User: The target is the VOC domain-containing protein, and the binder is a nanobody. Both are numbered sequentially along the chain.
Target sequence: MNLNQITLPVSDLKKAIRFYQQLGFILIVDSPHYARFECPDGQATFSLSYETAAYNNGAVIYFEHEKLDEWVAVLKEKGVVFDQDPTDQTYLWREAILHDPSGNKIKLYWAGDNRRFPPWRVNKANP
Starting design, the first template: QVQLVETGGGLVQAGGSLRLSCAASGNISSIDHMGWFRQAPGKQRELVAAITSSGKTNYADSVKGRFTISRDNTKGSVYLQMNSLKPEDTAVYYCAASEFFTLLGDDSYWGRGTQVTVSS

The predicted pose of the binder on its target:
Amino acid sequence: MNLNQITLPVSDLKKAIRFYQQLGFILIVDSPHYARFECPDGQATFSLSYETAAYNNGAVIYFEHEKLDEWVAVLKEKGVVFDQDPTDQTYLWREAILHDPSGNKIKLYWAGDNRRFPPWRVNKANP
Amino acid sequence: QVQLVETGGGLVQAGGSLRLSCAASGNISSIDHMGWFRQAPGKQRELVAAITSSGKTNYADSVKGRFTISRDNTKGSVYLQMNSLKPEDTAVYYCAASEFFTLLGDDSYWGRGTQVTVSS
């Protein structure tokens, strides 16, 4: 099995589409209440689904980029405002935080090998 | 449908201060991001500072600690307090506004600019 697609609830589909296009994602499906994007790198996709009401989305969506700081710098030059600039975390990830137009929390990050193989990986203890 | 008018530019000595103001008029209720860009002769236009309707801010590294952006959502105004000015801050300063999360989109609104000149 493989996790390679997610759907985000959005309250304004046109604004949300423009937000993810401005981040650099590629629109591949555009319907009245639904949009799908592919990433410039890799095989994962994500979608936007129009919702008339959503008071809170508890999921946090991560988009990786090896050159995280350069990616964030380009976005900031366009006037994007981050809740957190790229910051090293104690779990060995580097993360920036923002919210999309519908309040979905987004992390732009880089973790390299520490995404799958952190020093505390539980399967490492089992083999 | 949004008009932006900048004021407060002028000539100032190095180490001095200026306060720029930008008044937005027209259909401003959908504006989310506002900010300041600047362009020196022969240079690319660059972001100086951005602010959201909720008051979150972003500054260019070259102005952090010296410049402060603020916003009056009631008046539809954005301000740039510029302290400790340097000759390299000399530029035309442009106010920008957008309904979207970037200020460099096709739908962004721009003022005509105000000249800031910092003498050594």
Structures and outcomes here are computed, not measured: every effect is read from how a structure prediction model scores the interface. Trial 1 is F101K, in CDR3. What does it do?

Advisor: The modelled interaction gets weaker, so the starting design remains the template. In it, the binder's Phe101 packs against the target's Phe19, Asp100 and Pro101. With Lys101, the model finds no reliable placement for the side chain, and those contacts can't be counted on. A likely reason is that a charged, flexible side chain is a poor substitute for an aromatic one beside Phe19 and Pro101.

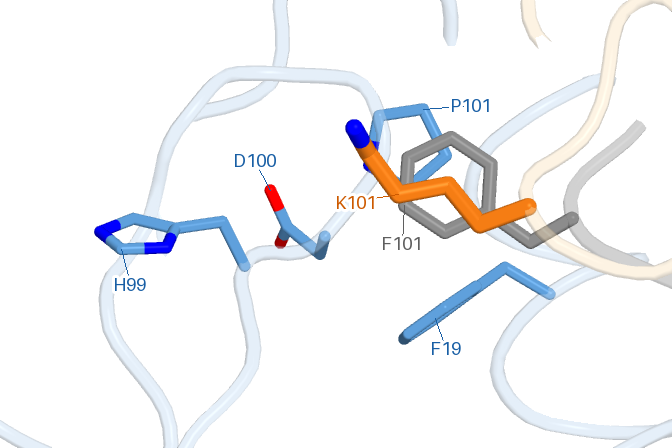
F101K with the old side chain in gray, the new one in orange, and the target's Phe19, His99, Asp100 and Pro101 in blue. These views use one predicted model apiece and draw its polar contacts as dashes; the discussion ignores those that don't recur across predictions.

User: Trial 2 is L103W, two positions further along CDR3. How does the larger aromatic side chain fare?

Advisor: Predicted binding is much weaker, and the template doesn't change. Leu103 does two jobs: its backbone hydrogen-bonds with the backbone of the target's Lys78, and its side chain packs on Gly79. Neither contact is confidently kept with Trp103. Trp is far bulkier than Leu, so there may simply not be enough space for it here.

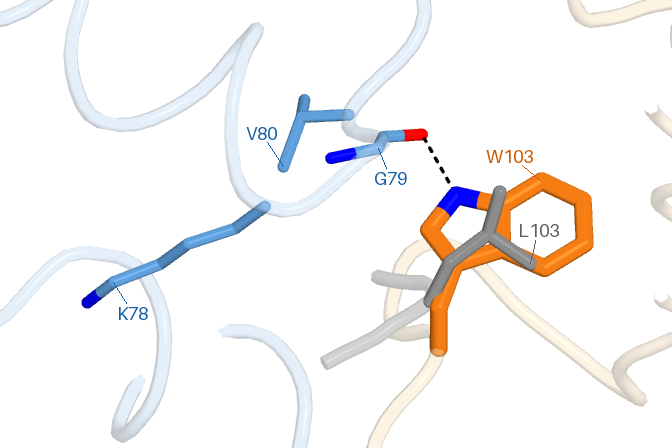
L103W beside the target's Lys78, Gly79 and Val80.

User: Trial 3 moves to CDR2 with N58Y. Tyr is also polar, so does it stand in for Asn?

Advisor: It doesn't: the modelled interaction gets much weaker, and the mutation is dropped. Asn58 packs on the target's Lys76 and Val81, and its side chain hydrogen-bonds to the backbone of Val80. The model can't place Tyr58 with any certainty. Tyr can form hydrogen bonds too, so its much greater size is the more likely problem.

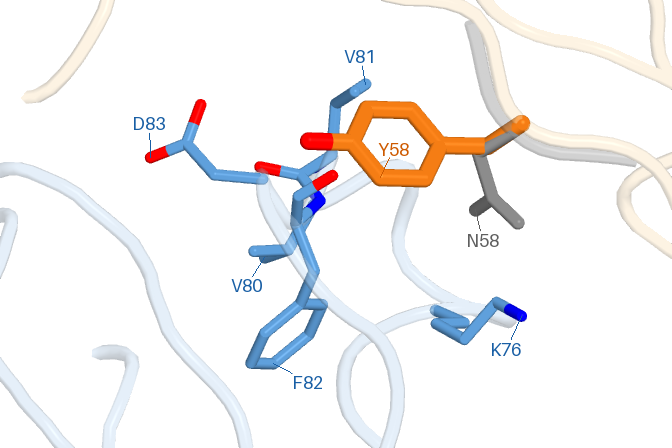
N58Y, laid onto the earlier design's pose, near the target's Lys76, Val80, Val81, Phe82 and Asp83.

User: Trial 4 is K56Y, also in CDR2. What happens when this Lys becomes Tyr?

Advisor: Predicted binding is weaker, though the drop is smaller than for N58Y. The template stays as it was. Lys56 packs on the target's Asp83 and forms a salt bridge with it. Tyr56 has no positive charge to offer Asp83, and its position is uncertain in the model. The lost charge pairing probably accounts for at least part of the decline.

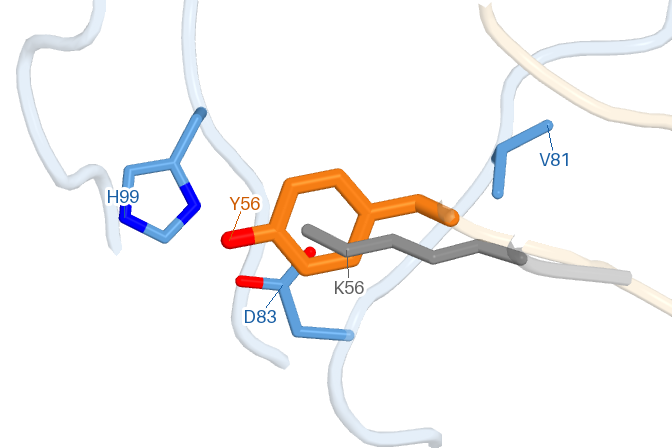
K56Y near the target's Val81, Asp83 and His99.

User: Trial 5 goes back to position 58 with N58I, a smaller side chain than Tyr but a nonpolar one. Does that work?

Advisor: No, the modelled interaction is again much weaker, and Asn58 stays in the template. Ile's side chain can't hydrogen-bond, so the link from Asn58 to the backbone of the target's Val80 can't be replaced. Ile58 has no dependable position in the model either. Taken with N58Y, this suggests that the site wants a side chain both compact and able to hydrogen-bond.

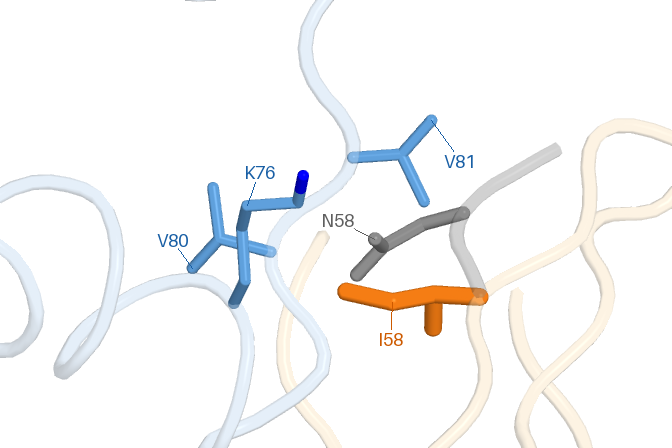
N58I near the target's Lys76, Val80 and Val81.

User: Trial 6 combines two mutations, T52F in CDR2 and F101Q in CDR3. What does the pair do?

Advisor: Together they leave predicted binding much weaker, so neither is kept. Thr52 packs on the target's Val81, while Phe101 packs on Phe19, Asp100 and Pro101. Both new side chains lack a trustworthy placement, which puts both sets of contacts in doubt. This trial alone can't show how much of the loss belongs to each mutation.

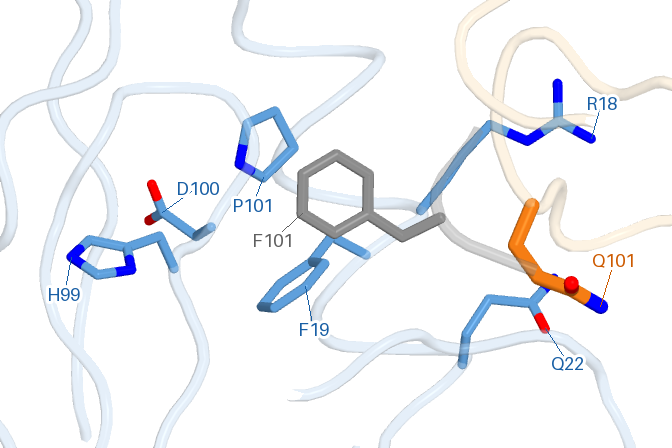
F101Q, laid onto the earlier design's pose, near the target's Arg18, Phe19, Gln22, His99, Asp100 and Pro101.

User: Trial 7 is T57M in CDR2. Does a longer, nonpolar side chain find anything to hold?

Advisor: Predicted binding is essentially unchanged, and the template keeps Thr57. This residue only grazes the target's Val81, and Met57 does the same. With so little contact before or after, it makes sense that the swap hardly matters.

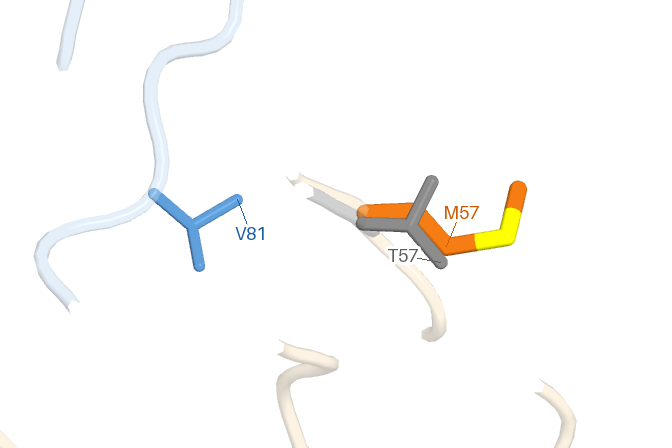
T57M beside the target's Val81.

User: Trial 8 tests T52F without a partner. What does it do by itself?

Advisor: The modelled interaction gets much weaker, and Thr52 stays. So T52F is enough to cause a large loss without F101Q, whose own share in the earlier pair remains unknown. Thr52 is small and packs on the target's Val81; Phe52 can't be placed with confidence. Val81 is nonpolar and shouldn't object to Phe's chemistry, so size is the likelier obstacle.

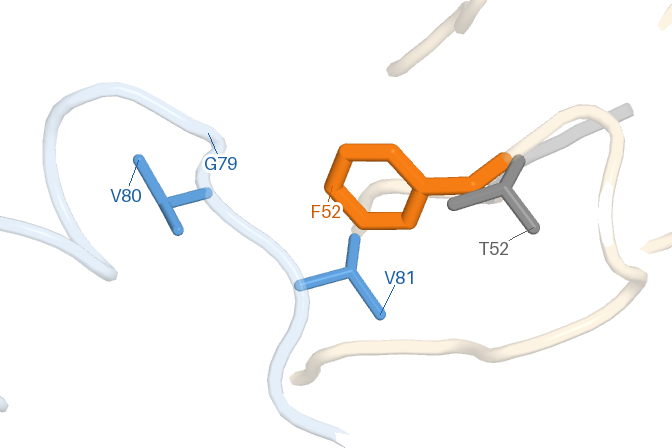
T52F, laid onto the earlier design's pose, near the target's Gly79, Val80 and Val81.

User: Trial 9 joins K56Y with D107L, which is in CDR3. What is the combined result?

Advisor: Predicted binding is much weaker, and the template is unchanged. The starting side chains each form a salt bridge: Lys56 with the target's Asp83, and Asp107 with its Arg18. Tyr and Leu carry no charge, so neither bridge can form, and both new side chains are poorly defined. K56Y alone costs less than this pair, which hints that D107L adds harm, although D107L isn't tested alone here.

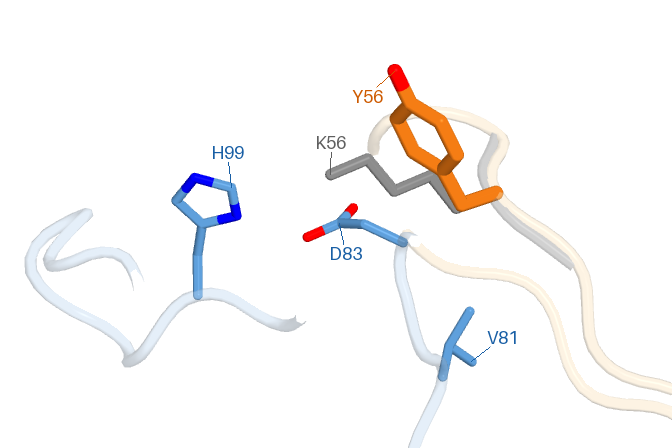
K56Y, laid onto the earlier design's pose, near the target's Val81, Asp83 and His99.

User: Trial 10 is another pair, S30G in CDR1 and L104D in CDR3. How does it compare with the template?

Advisor: The modelled interaction gets stronger, so both mutations are carried forward in a new template. Ser30 has only a slight touch on the target's Lys15, and Gly30 has no steady contact. Leu104 packs on Lys78 and shares a backbone hydrogen bond with it; Asp104 keeps the packing, but the hydrogen bond is no longer seen. Asp's negative charge may suit the positive Lys78, yet no salt bridge appears. The contacts don't fully explain the gain, and the two mutations aren't separated.

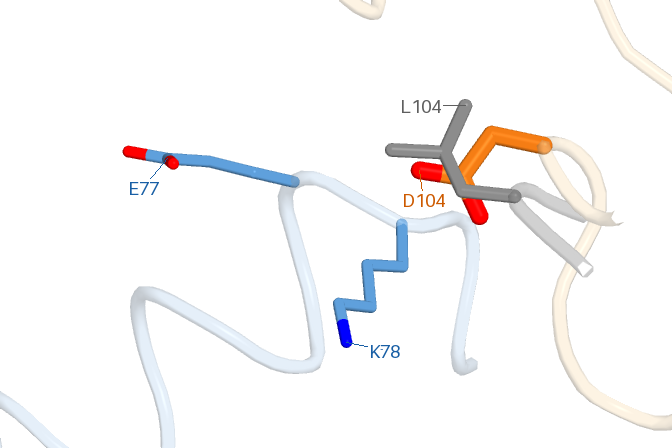
L104D near the target's Glu77 and Lys78.

User: Trial 11 returns to position 101 with F101L, now on the new template. What does Leu do there?

Advisor: Predicted binding is much stronger, and F101L joins the template. In the template it replaces, Phe101 packs on the target's Phe19, Gln22 and Val80. Leu101 keeps all three, adds Leu23, and gains a hydrogen bond from its backbone to Gln22. Next to it, the binder's Thr102 also gains hydrogen bonds to Gln22, through both backbone and side chain. Leu is nonpolar like Phe but smaller, which may let this stretch of CDR3 settle better against the target.

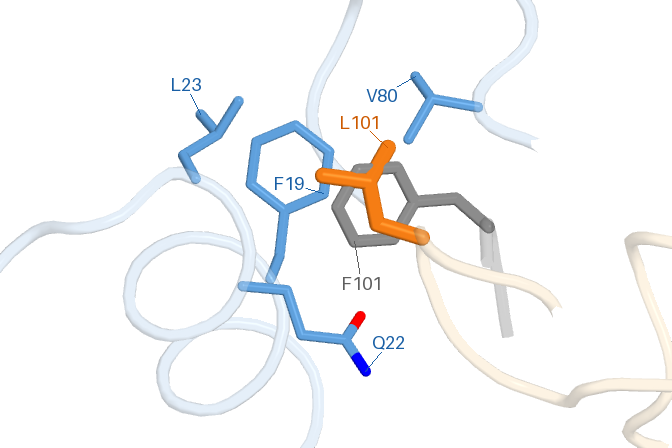
F101L near the target's Phe19, Gln22, Leu23 and Val80.

User: Trial 12 is T102I, at that neighboring position. Does losing the hydroxyl group matter?

Advisor: Hardly: the modelled interaction stays about the same, and the template keeps Thr102. Ile102 gives up the side-chain hydrogen bond to the target's Gln22. It retains the backbone hydrogen bond to Gln22 and still packs on Gln22 and Lys78. Those remaining contacts seem to be enough to hold the position.

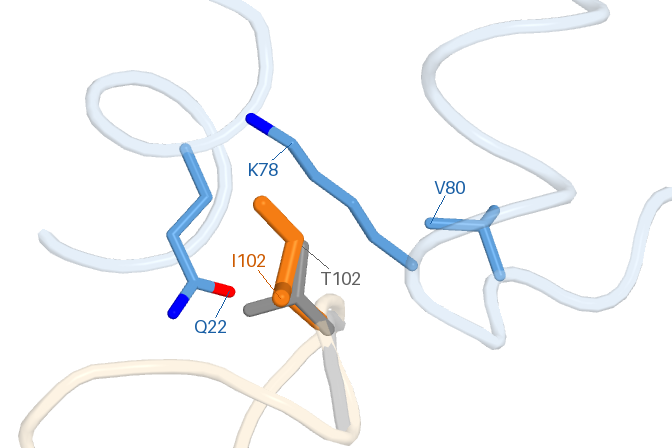
T102I near the target's Gln22, Lys78 and Val80.

User: Trial 13 repeats N58Y on the improved template. Does the new background change the answer?

Advisor: It doesn't; predicted binding is much weaker once more, and Asn58 stays. In this template, the Asn58 side chain hydrogen-bonds to the backbone of the target's Lys76 and Val80 and packs on Lys76 and Val81. Tyr58 keeps only the packing on Lys76. As before, a bulkier polar side chain appears unable to take over the work of the compact Asn.

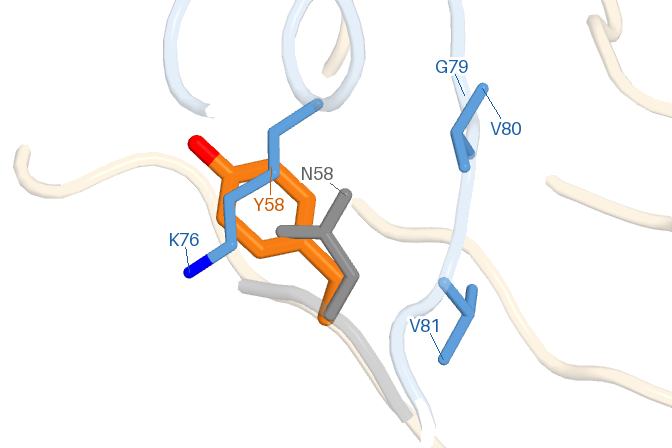
N58Y near the target's Lys76, Gly79, Val80 and Val81.

User: Trial 14 pairs L103W with D107L, both in CDR3. What happens?

Advisor: The modelled interaction gets much weaker, and neither mutation is kept. Leu103's packing on the target's Gly79 and its backbone hydrogen bond with Lys78 are no longer reliable, nor is Asp107's salt bridge with Arg18. L103W caused a large loss by itself in the starting design, so it could account for much of this one. The part played by D107L stays open.

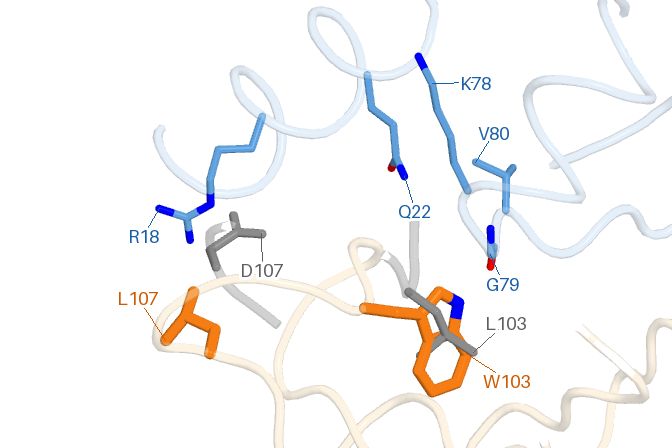
L103W and D107L near the target's Arg18, Gln22, Lys78, Gly79 and Val80.

User: Trial 15 is H33N in CDR1. What does Asn bring in place of His?

Advisor: Predicted binding is stronger, and H33N enters the template. His33 lies at the edge of the target's Gly79, Val80 and Val81, with only faint contact. The side chain of Asn33 instead forms a hydrogen bond to the backbone of Gly79. That defined polar contact is a plausible source of the gain.

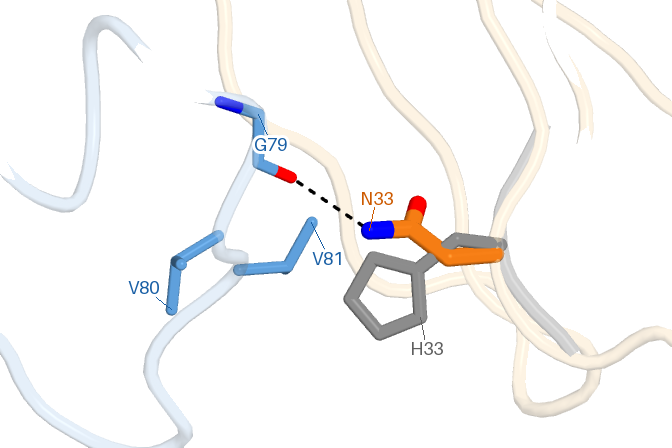
H33N near the target's Gly79, Val80 and Val81.

User: Trial 16 is L103F. Phe is smaller than Trp, so is it accepted at position 103?

Advisor: No, the modelled interaction gets much weaker, and Leu103 remains. Yet Phe103 keeps the backbone hydrogen bond with the target's Lys78 and the packing on Gly79. The one listed loss is nearby, where the binder's Asp104 no longer packs on Lys78. That seems too little to explain so large a drop; Phe's extra bulk may disturb the fit in ways the contacts don't show.

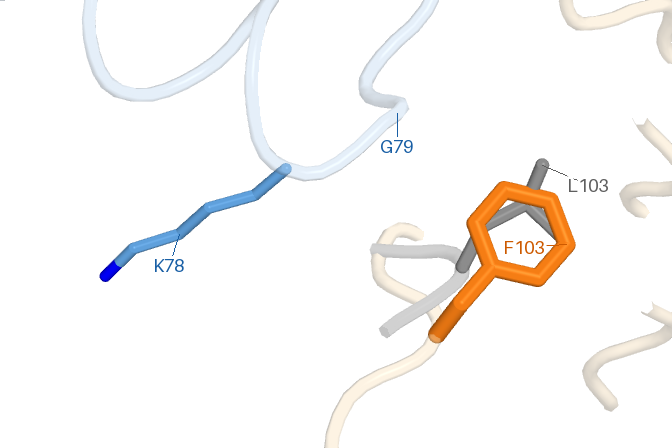
L103F near the target's Lys78 and Gly79.

User: Which design is the best overall, then?

Advisor: It is the template from trial 15, which carries S30G, H33N, F101L and L104D. Its predicted binding is much stronger than the starting design's, and the model is confident about its interface. Whether it binds in reality is unknown.
Final design: QVQLVETGGGLVQAGGSLRLSCAASGNISGIDNMGWFRQAPGKQRELVAAITSSGKTNYADSVKGRFTISRDNTKGSVYLQMNSLKPEDTAVYYCAASEFLTLDGDDSYWGRGTQVTVSS

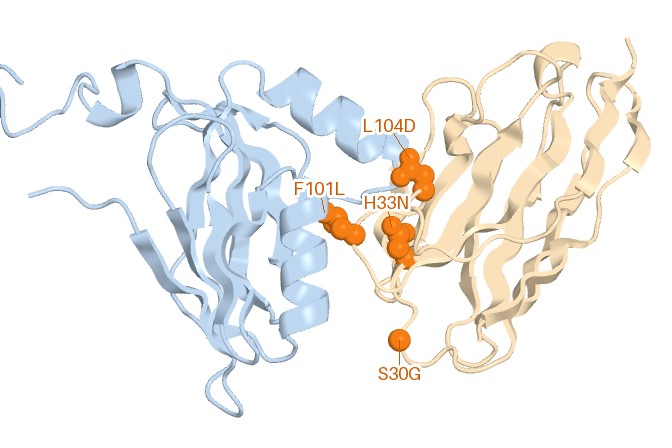
The whole final complex, with the target in pale blue, the binder in pale orange, and the side chains that differ from the start as orange spheres.

User: What does this target want from a binder?

Advisor: The predictions favor a close fit around the target's Lys76 to Asp83, plus a nonpolar contact on the neighboring helix at Phe19 and Leu23.

In CDR3, position 101 needs a nonpolar side chain. Leu does better than Phe, and Lys does worse than Phe; Gln is seen only alongside the harmful T52F. Position 103 favors Leu over the bulkier Phe and Trp. Position 102 is more forgiving, since Thr and Ile perform alike while the backbone hydrogen bond to Gln22 is kept. Asp104 belongs to a favorable pair with Gly30, so its own value is unproven.

In CDR2, position 58 calls for Asn, which is compact and can hydrogen-bond to the target's backbone; Tyr and Ile both fail in the model. Position 52 should stay small, as Thr does against Val81. In CDR1, Asn33 is favored for its hydrogen bond to the backbone of Gly79.

Charge matters at the edges. Lys56 pairs with the target's Asp83, and replacing it with Tyr weakens the prediction. Asp107 pairs with Arg18 and looks worth keeping, though it is only ever replaced together with another residue.

What to avoid is bulk at positions 52, 58 and 103, a positive charge at 101, and the loss of Lys56's charge. Position 57 offers little to gain: it scarcely meets the target, and changing it to Met makes no real difference.